# Antibody variants against the TUM protein of phage 186

The target is the SOS operon TUM protein of Escherichia phage 186. The site considered here combines helices, strands and loops, including the C-terminal tail, and presents both hydrophobic and charged side chains.

Target sequence: MDRELNEHVMIERVEMIARLTAEGTCQERDREIALNLIAEIARGNLMKNNNFSVVFSAPPVGETFAKEGKVKVNITLDKDQKIGQPVIDAFQCELTKRIQSVFPSTRVTVKKGSMTGVELMGFDKDSDREALDSILQEVWEDESWR

Starting antibody Fv: VH: QVQLQESGPGLVKPSETLSLTCTVSGFSVSHKILHWVRQAPGKGLEWLGVIYTPDFAFYNTPFTSRLTISVDTSKNQFSLKLSSVTAADTAVYYCARMIGTYFDHWGQGTLVTVSS VL: EIVLTQSPDFQSVTPKEKVTITCRASQSVNKRLHWYQQKPDQSPKLLIKHASELVSGIPSRFSGSGSGTDFTLTINSLEAEDAATYYCQQHSFGMTTFGQGTKLEIK

Structure prediction before any mutation:
């Protein structure tokens, strides 16, 4: 099996596992298995290619998933403001992506309501609240998603 | 080189619509965030609103029913319409450019008087 | 809505004195609090951004401090040209608010 075919198969496997896991239909055990498979595929590739190194800095899987469902970011956008539903959907999608890259188990909702507000639930550390505030501001200022 | 200039009628009658235009140079209105701010004579600064895109705009709460902010990229202009004006809307009106969360450039302001 | 409350509303001061103006936010704005100077019949002018970053071209006698909800603008050794009204400002989630202003007079 030549090197180019092996690398293509590796990329397809990693993409498939990541995509299916991200669709949100997986149980917690399935997500754990998916991450382990990705790690094994990456280790195998590193052993084949000594000119290449990959650094993983992900937290322990058990600790991350143990917080699932306890942390929430609820954003209400003032219904009396000029905000289209497609923009709300795009904001929620981008915000969820960026927040979950740091706090993987965080449920993010964005909806219209009587006044604009942000509710952070289950974030006890000031450093975590500060990080979320930075992410929210960065998404708000970034024009690429809207 | 960055310049903002407000223009429009200096006198508007009560119950009519106040219309102002901000003409900018040194940058494109499509790439920067612009706000409207006003100041009644002898009073403080009052923020009016901002537009990020036609479907993503925010107005100060007292103005949500009367205020429309729009952008014309072909003319490099930023505009304000405030309907049903009263004497309380007499003020100097500024357009201002926001970088991040602060205003780095302001227009010179234009006085609008609401009077019969 | 995040309310910014400045203190004092008005202060009459002599040149060379140290002047301190405070701004208190009703909710944390982290370091996203900015200070402006406005002289009569002029547009506001940015002095300090991000609570403590002095803007290029602004005299070093101006300084800012604070984070979260409590912020201070300091003028060390007031000059006559500093007679103006000073505003704090924040922007969060599409909404901007200004403090009510602090007027400084010389004398």
């Amino acid at each position: 099996m030549d090197r180019e075919l092996n690398e293509h198969v590796m990329i397809e496997r990693v993409e498939m596992i990541a995509r299916l896991t991200a669709e949100g239909t997986c149980q917690e055990r399935d997500r754990e298995i998916a991450l382990n498979l990705i790690a094994e595929i990456a280790r195998g590739n590193l052993m084949k290619n000594n000119n290449f190194s990959v650094v993983f800095s992900a937290p322990p899987v058990g600790e991350t998933f143990a917080k699932e469902g306890k942390v929430k970011v609820n954003i209400t956008l003032d219904k009396d403001q000029k905000i289209g539903q497609p923009v709300i959907d795009a904001f929620q999608c981008e915000l969820t992506k960026r927040i979950q890259s740091v706090f993987p188990s965080t449920r993010v909702t964005v909806k219209k309501g009587s006044m604009t507000g942000v509710e952070l639930m289950g974030f006890d550390k000031d450093s975590d609240r500060e990080a979320l505030d930075s992410i929210l501001q960065e998404v708000w200022e970034d024009e690429s998603w809207r | 080189q960055v310049q903002l200039q407000e223009s429009g009628p200096g006198l508007v009658k009560p119950s009519e619509t106040l219309s102002l235009t901000c003409t900018v140079s040194g940058f494109s209105v499509s790439h920067k965030i612009l706000h409207w701010v006003r100041q009644a004579p002898g009073k403080g600064l009052e923020w009016l609103g901002v537009i990020y895109t036609p479907d993503f705009a925010f107005y100060n709460t007292p103005f949500t029913s009367r205020l429309t902010i729009s952008v014309d990229t072909s003319k490099n202009q930023f505009s304000l319409k405030l309907s049903s004006v009263t004497a309380a809307d007499t003020a100097v009106y500024y357009c201002a450019r926001m970088i991040g969360t602060y205003f780095d450039h302001w227009g010179q302001g234009t006085l609008v008087t609401v009077s019969s | 809505e995040i309310v910014l409350t400045q203190s004092p509303d008005f202060q009459s001061v002599t040149p060379k004195e140290k002047v301190t103006i405070t701004c208190r936010a009703s909710q944390s704005v982290n370091k996203r609090l900015h200070w402006y100077q406005q002289k009569p019949d002029q547009s506001p002018k940015l002095l300090i951004k991000h609570a403590s970053e002095l803007v290029s071209g602004i005299p070093s006698r101006f300084s800012g401090s604070g984070s979260g909800t409590d912020f201070t603008l300091t003028i060390n050794s007031l000059e006559a040209e500093d007679a103006a009204t000073y505003y704090c400002q924040q922007h969060s989630f599409g909404m901007t608010t200004f403090g009510q202003g602090t007027k400084l007079e010389i004398k």

None of these antibodies was made or assayed, so all structures and effects on binding are predictions. The prefixes H: and L: mark the heavy and light chains, and residues without a prefix belong to the target. Numbering is sequential along each chain and follows no antibody convention.

In the starting model, CDR-H2 formed backbone hydrogen bonds with the target loop from Gln81 to Gly84 and placed aromatic rings against Trp140. The light chain met the helix carrying Asp133, Leu136 and Gln137. Each mutant was built on the best design so far and compared with it.

## H:F56L

Replacing H:Phe56 in CDR-H2 with leucine lowered predicted affinity. The phenyl ring had lain against Ile83, Val87, Trp140, Trp145 and Arg146. Leucine reached only the first two, and its backbone lost the hydrogen bond with Lys82. The smaller side chain apparently could not span the hydrophobic pocket, and phenylalanine was retained.

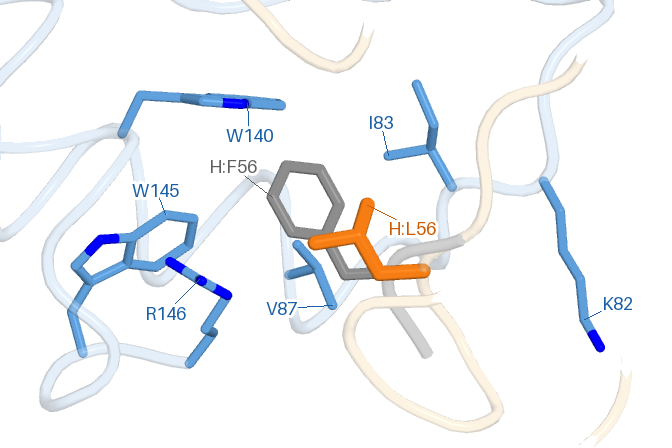
H:F56L near Ile83, Val87 and Trp140, with the old side chain in gray, the new one in orange and target residues in blue. These views use one predicted model apiece and draw its polar contacts as dashes; the discussion ignores those that don't recur across predictions.

## L:G94I

The CDR-L3 change L:G94I left predicted affinity about the same. Isoleucine rested against Trp140, which glycine had only grazed, but H:Phe58 lost its own contact with Trp140 and H:Phe56 its hydrogen bond with Lys82. Gains and losses may have cancelled, and the starting design remained in place.

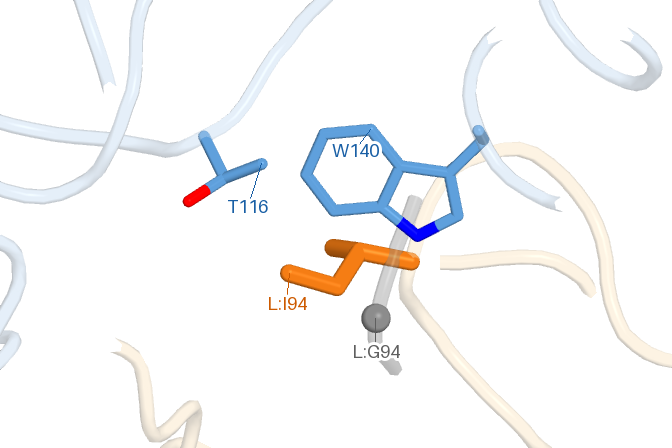
L:G94I beside Thr116 and Trp140.

## H:G100H

With histidine in place of H:Gly100 in CDR-H3, predicted affinity rose. Glycine had scarcely reached Glu141, whereas the backbones of H:His100 and H:Thr101 both hydrogen-bonded to it, and H:Ile33 came into contact with it too. Because the new bonds involved the main chain, histidine may have acted by shaping the loop. This mutant became the best design so far.

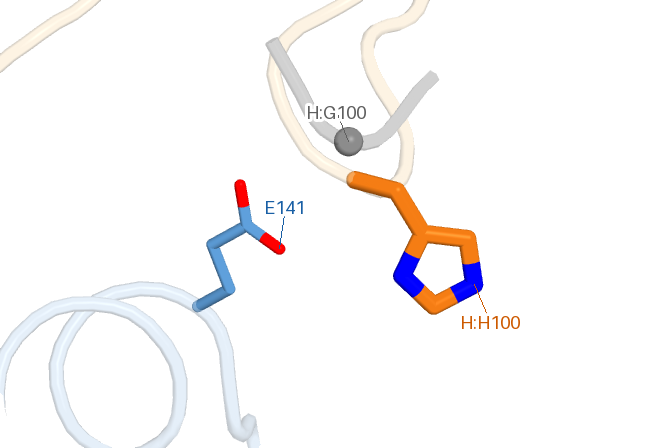
H:G100H beside Glu141.

## H:H31G + H:F56W + L:N30S

The mutant H:H31G + H:F56W + L:N30S outperformed the best design so far in silico by a wide margin. H:Trp56 kept the contacts of phenylalanine and added Leu77, Phe91 and Arg146. It also hydrogen-bonded to the backbone of Trp140, as an indole NH can and a phenyl ring cannot.

The other changes reduced contact: H:Gly31 gave up most of the packing on Glu143, and L:Ser30 lacked the asparagine's hydrogen bond to Asp133. Fuller occupation of the pocket is a plausible explanation, but this mutant alone could not apportion the gain. All three changes were carried forward.

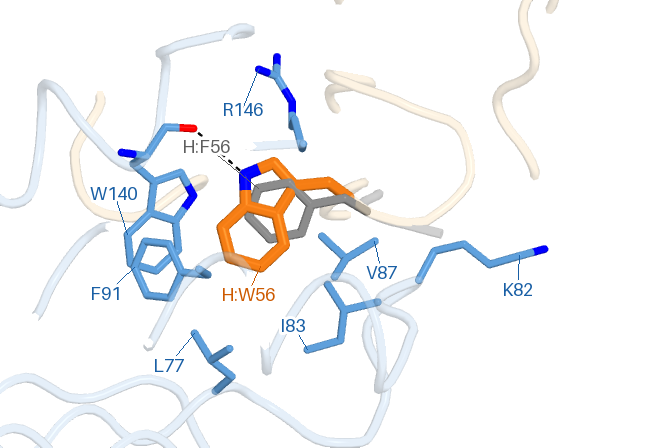
H:F56W among Leu77, Ile83, Val87, Phe91 and Trp140.

## L:M95Y

Predicted affinity fell sharply when L:Met95 in CDR-L3 became tyrosine. Methionine had only brushed Gln81, while tyrosine hydrogen-bonded to both Gln81 and Thr116. Elsewhere, however, H:Asp55 lost its backbone bond with Gly84 and H:Tyr52 its contact with Glu141. The bulky ring may have won its new bonds at the cost of displacing CDR-H2.

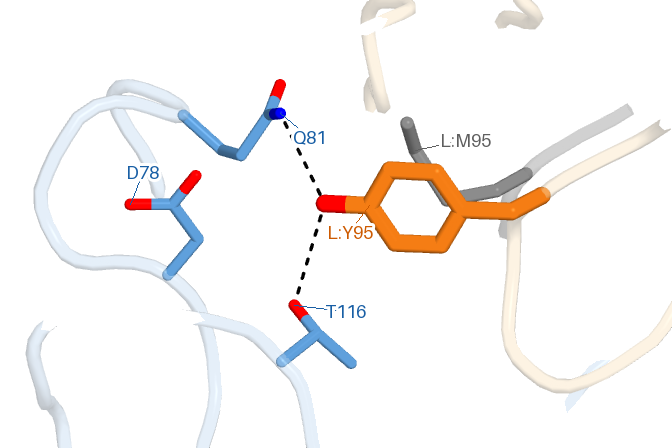
L:M95Y with Asp78, Gln81 and Thr116.

## H:W56M

The calculation disfavored H:W56M. Methionine still touched Val87, Trp140 and Trp145, but lost Leu77, Ile83, Phe91, Arg146 and both hydrogen bonds. A flexible hydrophobic chain seemed an incomplete substitute for a broad, flat ring.

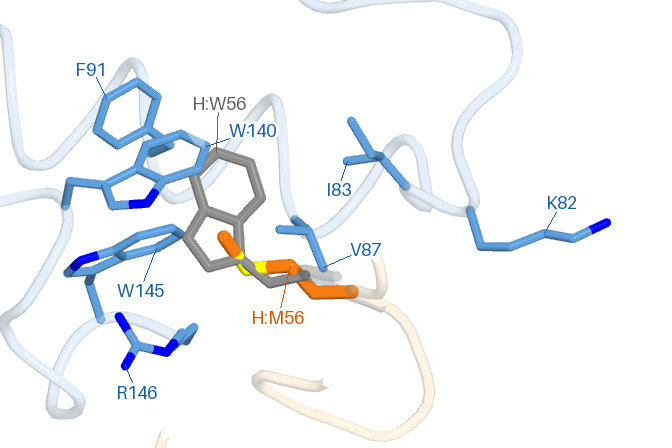
H:W56M among Ile83, Val87, Phe91, Trp140 and Trp145.

## H:W56L

Leucine in place of H:Trp56 gave a much lower predicted affinity. The complex could not be modelled reliably, so no new contacts could be interpreted. The result nevertheless agreed with H:F56L, in which leucine had reached only part of the pocket.

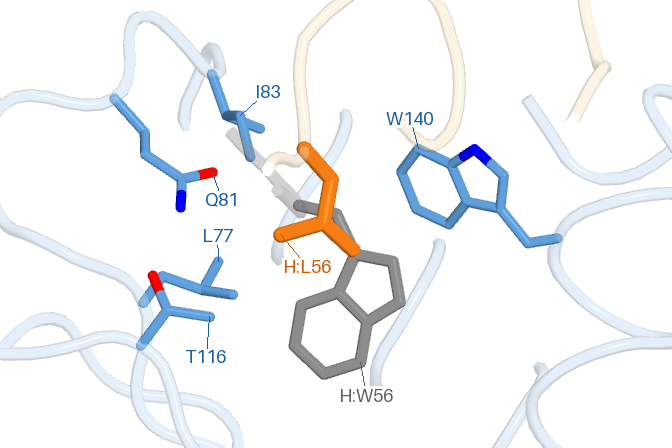
H:W56L near Leu77, Ile83 and Trp140, with the old binder laid onto the new pose.

## H:Y52H + L:H91S + L:F93S

The combination H:Y52H + L:H91S + L:F93S underperformed in silico. H:His52 preserved the tyrosine's contacts with Trp140 and Glu141, and L:Ser91, like the histidine before it, made only marginal contact. L:Ser93 still met Trp140 but no longer covered Val118 or Leu136. Exposing that hydrophobic patch was a likely cost, although the changes were not separated and the backbone bond between H:Asp55 and Gly84 also disappeared.

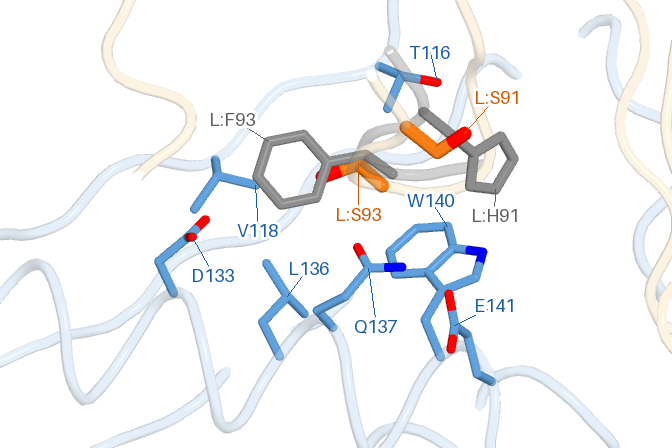
L:F93S and L:H91S near Val118, Leu136, Gln137, Trp140 and Glu141.

## H:G31K + H:W56L + H:T101G

Predicted affinity was far lower for H:G31K + H:W56L + H:T101G. H:Lys31 hardly engaged Glu143 despite its opposite charge, and H:Gly101 lost the threonine's contact with Gln137. H:Leu56 kept the backbone bond with Lys82 but packed against only Ile83 and Val87. Since H:W56L alone had been strongly disfavored, it could account for the result without the other two.

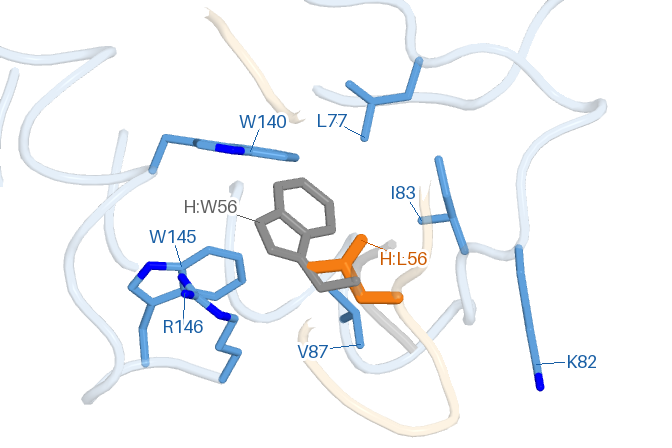
H:W56L among Lys82, Ile83, Val87 and Trp140.

## L:F93I

The single change L:F93I was strongly disfavored by the calculation. Isoleucine kept Val118 and Trp140 and added Thr116 and Gly117, but lost Leu136, while H:Asp55 again lost its bond with Gly84. Hydrophobicity alone was evidently insufficient, perhaps because a side chain branched close to the backbone fitted this patch poorly.

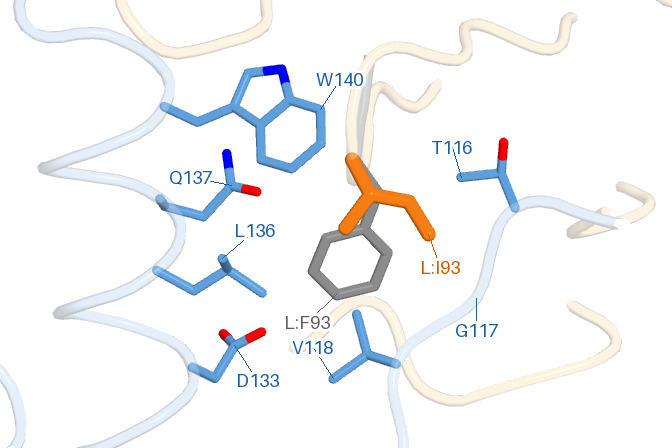
L:F93I with Thr116, Gly117, Val118, Leu136 and Trp140.

## H:W56F + H:H100R + L:F93L

For H:W56F + H:H100R + L:F93L, predicted affinity was essentially unchanged. H:Phe56 lost Leu77, Phe91 and the hydrogen bond to Trp140 but held the rest of the pocket. H:Arg100 only skimmed Glu141, as the histidine did by this stage. L:Leu93, unlike isoleucine, preserved all the phenylalanine's contacts, including Leu136, and added Thr116.

Phenylalanine and leucine thus appeared tolerable in this combination, though one change may have offset another. The mutant was not adopted.

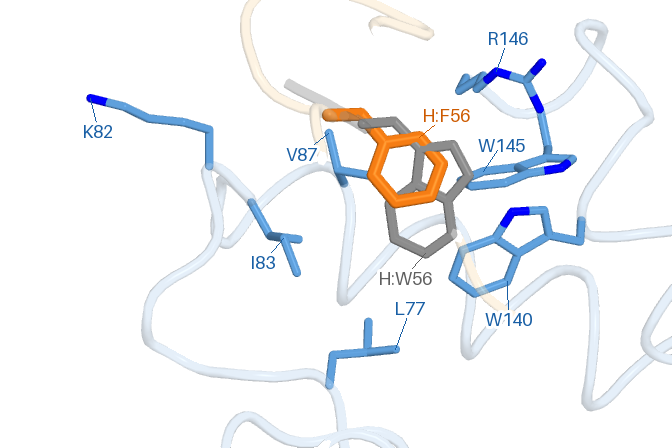
H:W56F among Leu77, Ile83, Val87, Trp140 and Trp145.

## H:Y52E + H:W56Q + H:Y59Q

Three CDR-H2 changes, H:Y52E + H:W56Q + H:Y59Q, caused a large fall in predicted affinity. No dependable pose was obtained. Polar side chains had replaced the rings that filled the pocket and lay against Trp140, Glu141 and Lys82. Lost packing probably contributed, and H:Glu52 may also have been repelled by Glu141.

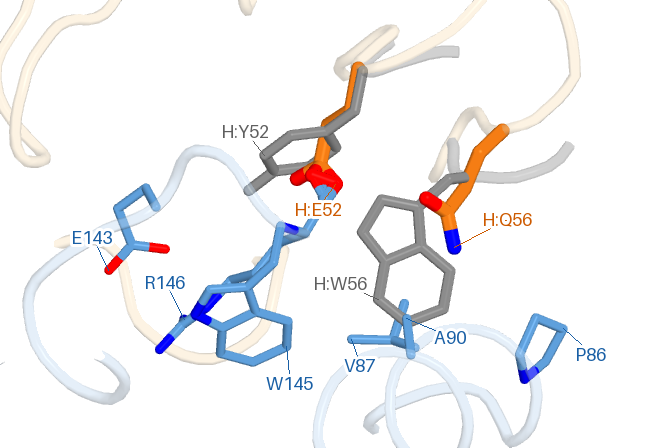
H:W56Q and H:Y52E near Val87, Glu143, Trp145 and Arg146, with the old binder laid onto the new pose.

## H:G31Y + H:W56Q + L:R32L

The mutant H:G31Y + H:W56Q + L:R32L greatly underperformed in silico. Its placement on the target was also uncertain. It lacked both the tryptophan in the pocket and the arginine that had formed a salt bridge with Asp133. Either loss could have mattered, and the effect of H:Tyr31 could not be judged.

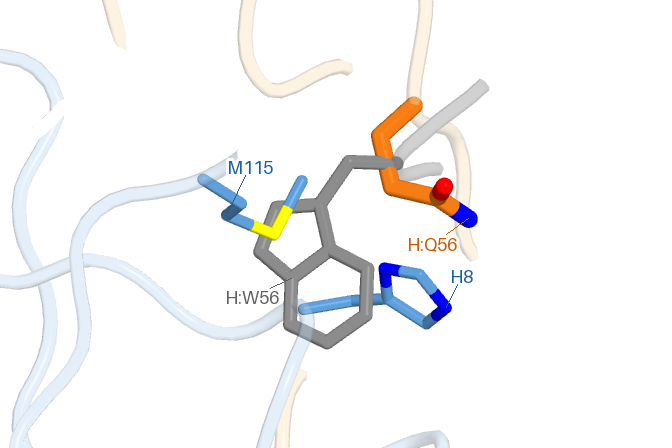
H:W56Q near the target's His8 and Met115, with the old binder laid onto the new pose.

## L:M95T

Changing L:Met95 to threonine lowered predicted affinity greatly. Threonine made no consistent contact with the target, and losing a faint touch on Gln81 hardly explains so large an effect. As with tyrosine, however, H:Asp55 lost its bond with Gly84 and H:Tyr52 its contact with Glu141. Similar shifts from a larger and a smaller residue suggested that methionine helped to position CDR-H2.

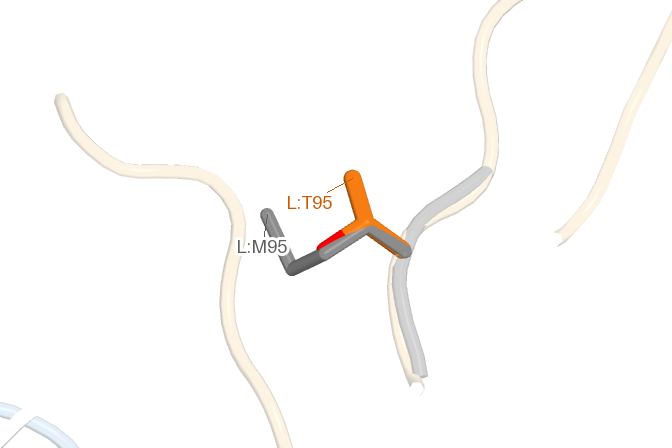
L:M95T with the old binder laid onto the new pose and no target residue close enough to draw.

## H:I33R

The calculation favored H:I33R in CDR-H1. Isoleucine had simply rested against Glu141, whereas arginine kept that contact and added a salt bridge. H:Tyr52 and L:His91 also gained hydrogen bonds to Glu141, and L:Phe93 reached Gln137. A positive charge and polar partners presumably suited the carboxylate better than a hydrocarbon neighbor had. This mutant became the best design so far.

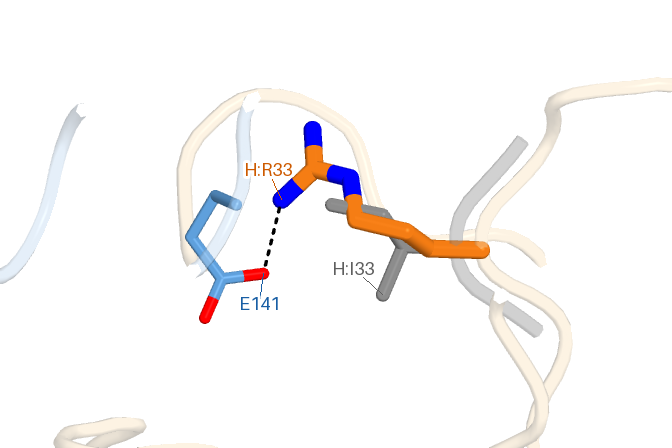
H:I33R beside Glu141.

## L:R32Q

Predicted affinity fell with the CDR-L1 change L:R32Q. Arginine had paired with Asp133 and lain along Gln137, but the shorter, neutral glutamine held neither. H:Arg33 also came close to the like charge of Arg146. The lost salt bridge was the simplest explanation, and L:Arg32 was retained.

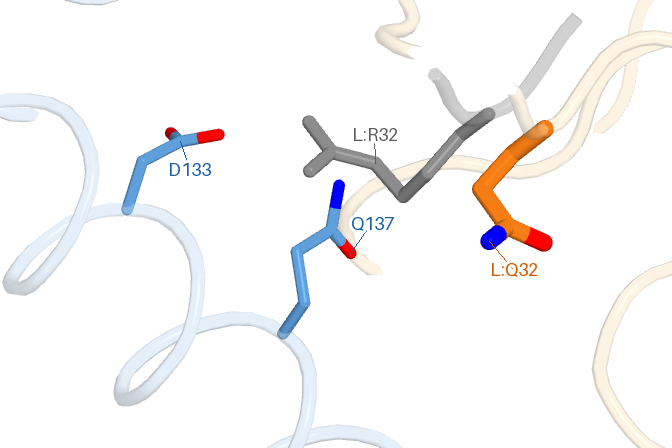
L:R32Q with Asp133 and Gln137.

## H:R33D + H:W56L + L:M95R

Together, H:R33D + H:W56L + L:M95R were heavily disfavored by the calculation. The pose was too uncertain to interpret, but aspartate could not have kept the salt bridge with Glu141 and might have repelled it. The mutant also repeated H:W56L and removed L:Met95, so several causes were plausible.

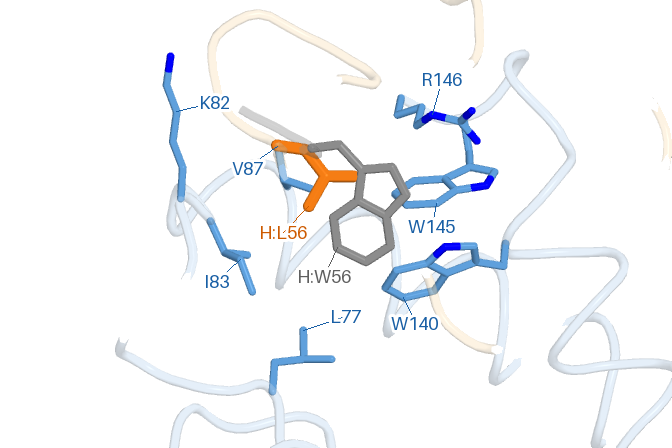
H:W56L with Leu77, Ile83, Val87, Trp140 and Trp145.

## H:G31H

Restoring the original histidine through H:G31H probably lowered predicted affinity. Neither residue made more than glancing contact with Glu143, so local contacts offered no explanation, although L:Phe93 lost its packing on Val118 and Gln137. The result hinted that glycine had contributed to the earlier gain from H:H31G + H:F56W + L:N30S, and it was kept.

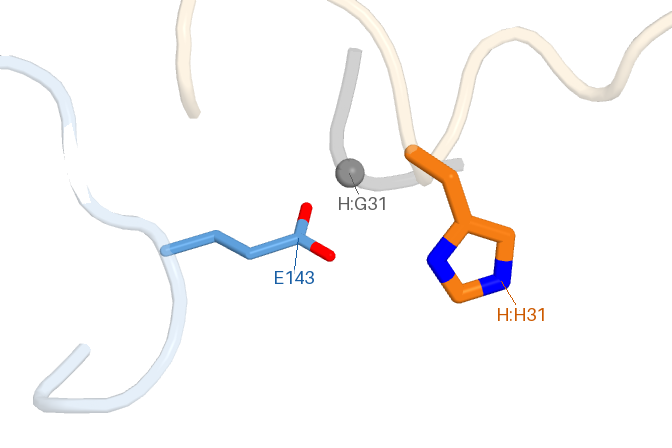
H:G31H beside Glu143.

## The final design

The best design overall carried H:H31G + H:I33R + H:F56W + H:G100H + L:N30S. Its interface was modelled with confidence, and its predicted affinity was far higher than that of the starting antibody.

Final sequence: VH: QVQLQESGPGLVKPSETLSLTCTVSGFSVSGKRLHWVRQAPGKGLEWLGVIYTPDWAFYNTPFTSRLTISVDTSKNQFSLKLSSVTAADTAVYYCARMIHTYFDHWGQGTLVTVSS VL: EIVLTQSPDFQSVTPKEKVTITCRASQSVSKRLHWYQQKPDQSPKLLIKHASELVSGIPSRFSGSGSGTDFTLTINSLEAEDAATYYCQQHSFGMTTFGQGTKLEIK

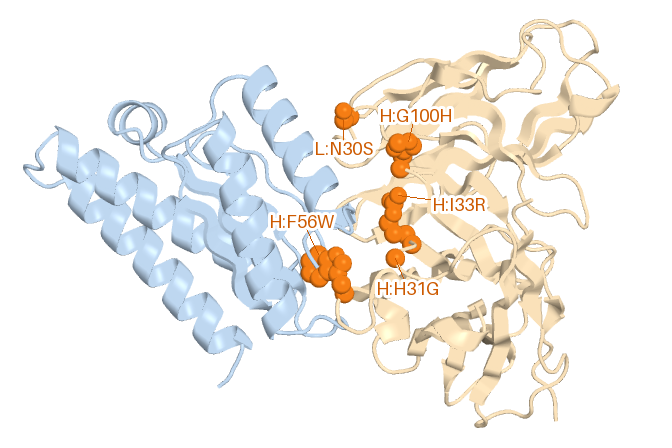
The whole final complex, with the target in pale blue, the binder in pale orange and side chains that differ from the start as orange spheres.

## What the target wants from a binder

The predictions favored a large aromatic residue at H:56, in the pocket lined by Ile83, Val87, Trp140 and Trp145. Tryptophan made the most extensive contacts, while phenylalanine kept pace in one combination. Around it, CDR-H2 bonded through its backbone to Gln81, Lys82 and Gly84. A second hydrophobic anchor, L:Phe93, covered Val118, Leu136 and Trp140, with leucine a possible alternative.

Along the acidic helix, the calculation favored long, positive side chains: H:Arg33 opposite Glu141 and L:Arg32 opposite Asp133. It also preferred histidine to glycine at H:100, methionine at L:95 and probably glycine at H:31, although these made little direct contact in the final model.

The predictions argued against aliphatic or polar replacements at H:56, isoleucine and possibly serine at L:93, removal of either salt bridge, and replacement of L:Met95. New hydrogen bonds did not ensure higher predicted affinity, and several disfavored mutants had lost the backbone bond between H:Asp55 and Gly84, which therefore appeared worth preserving.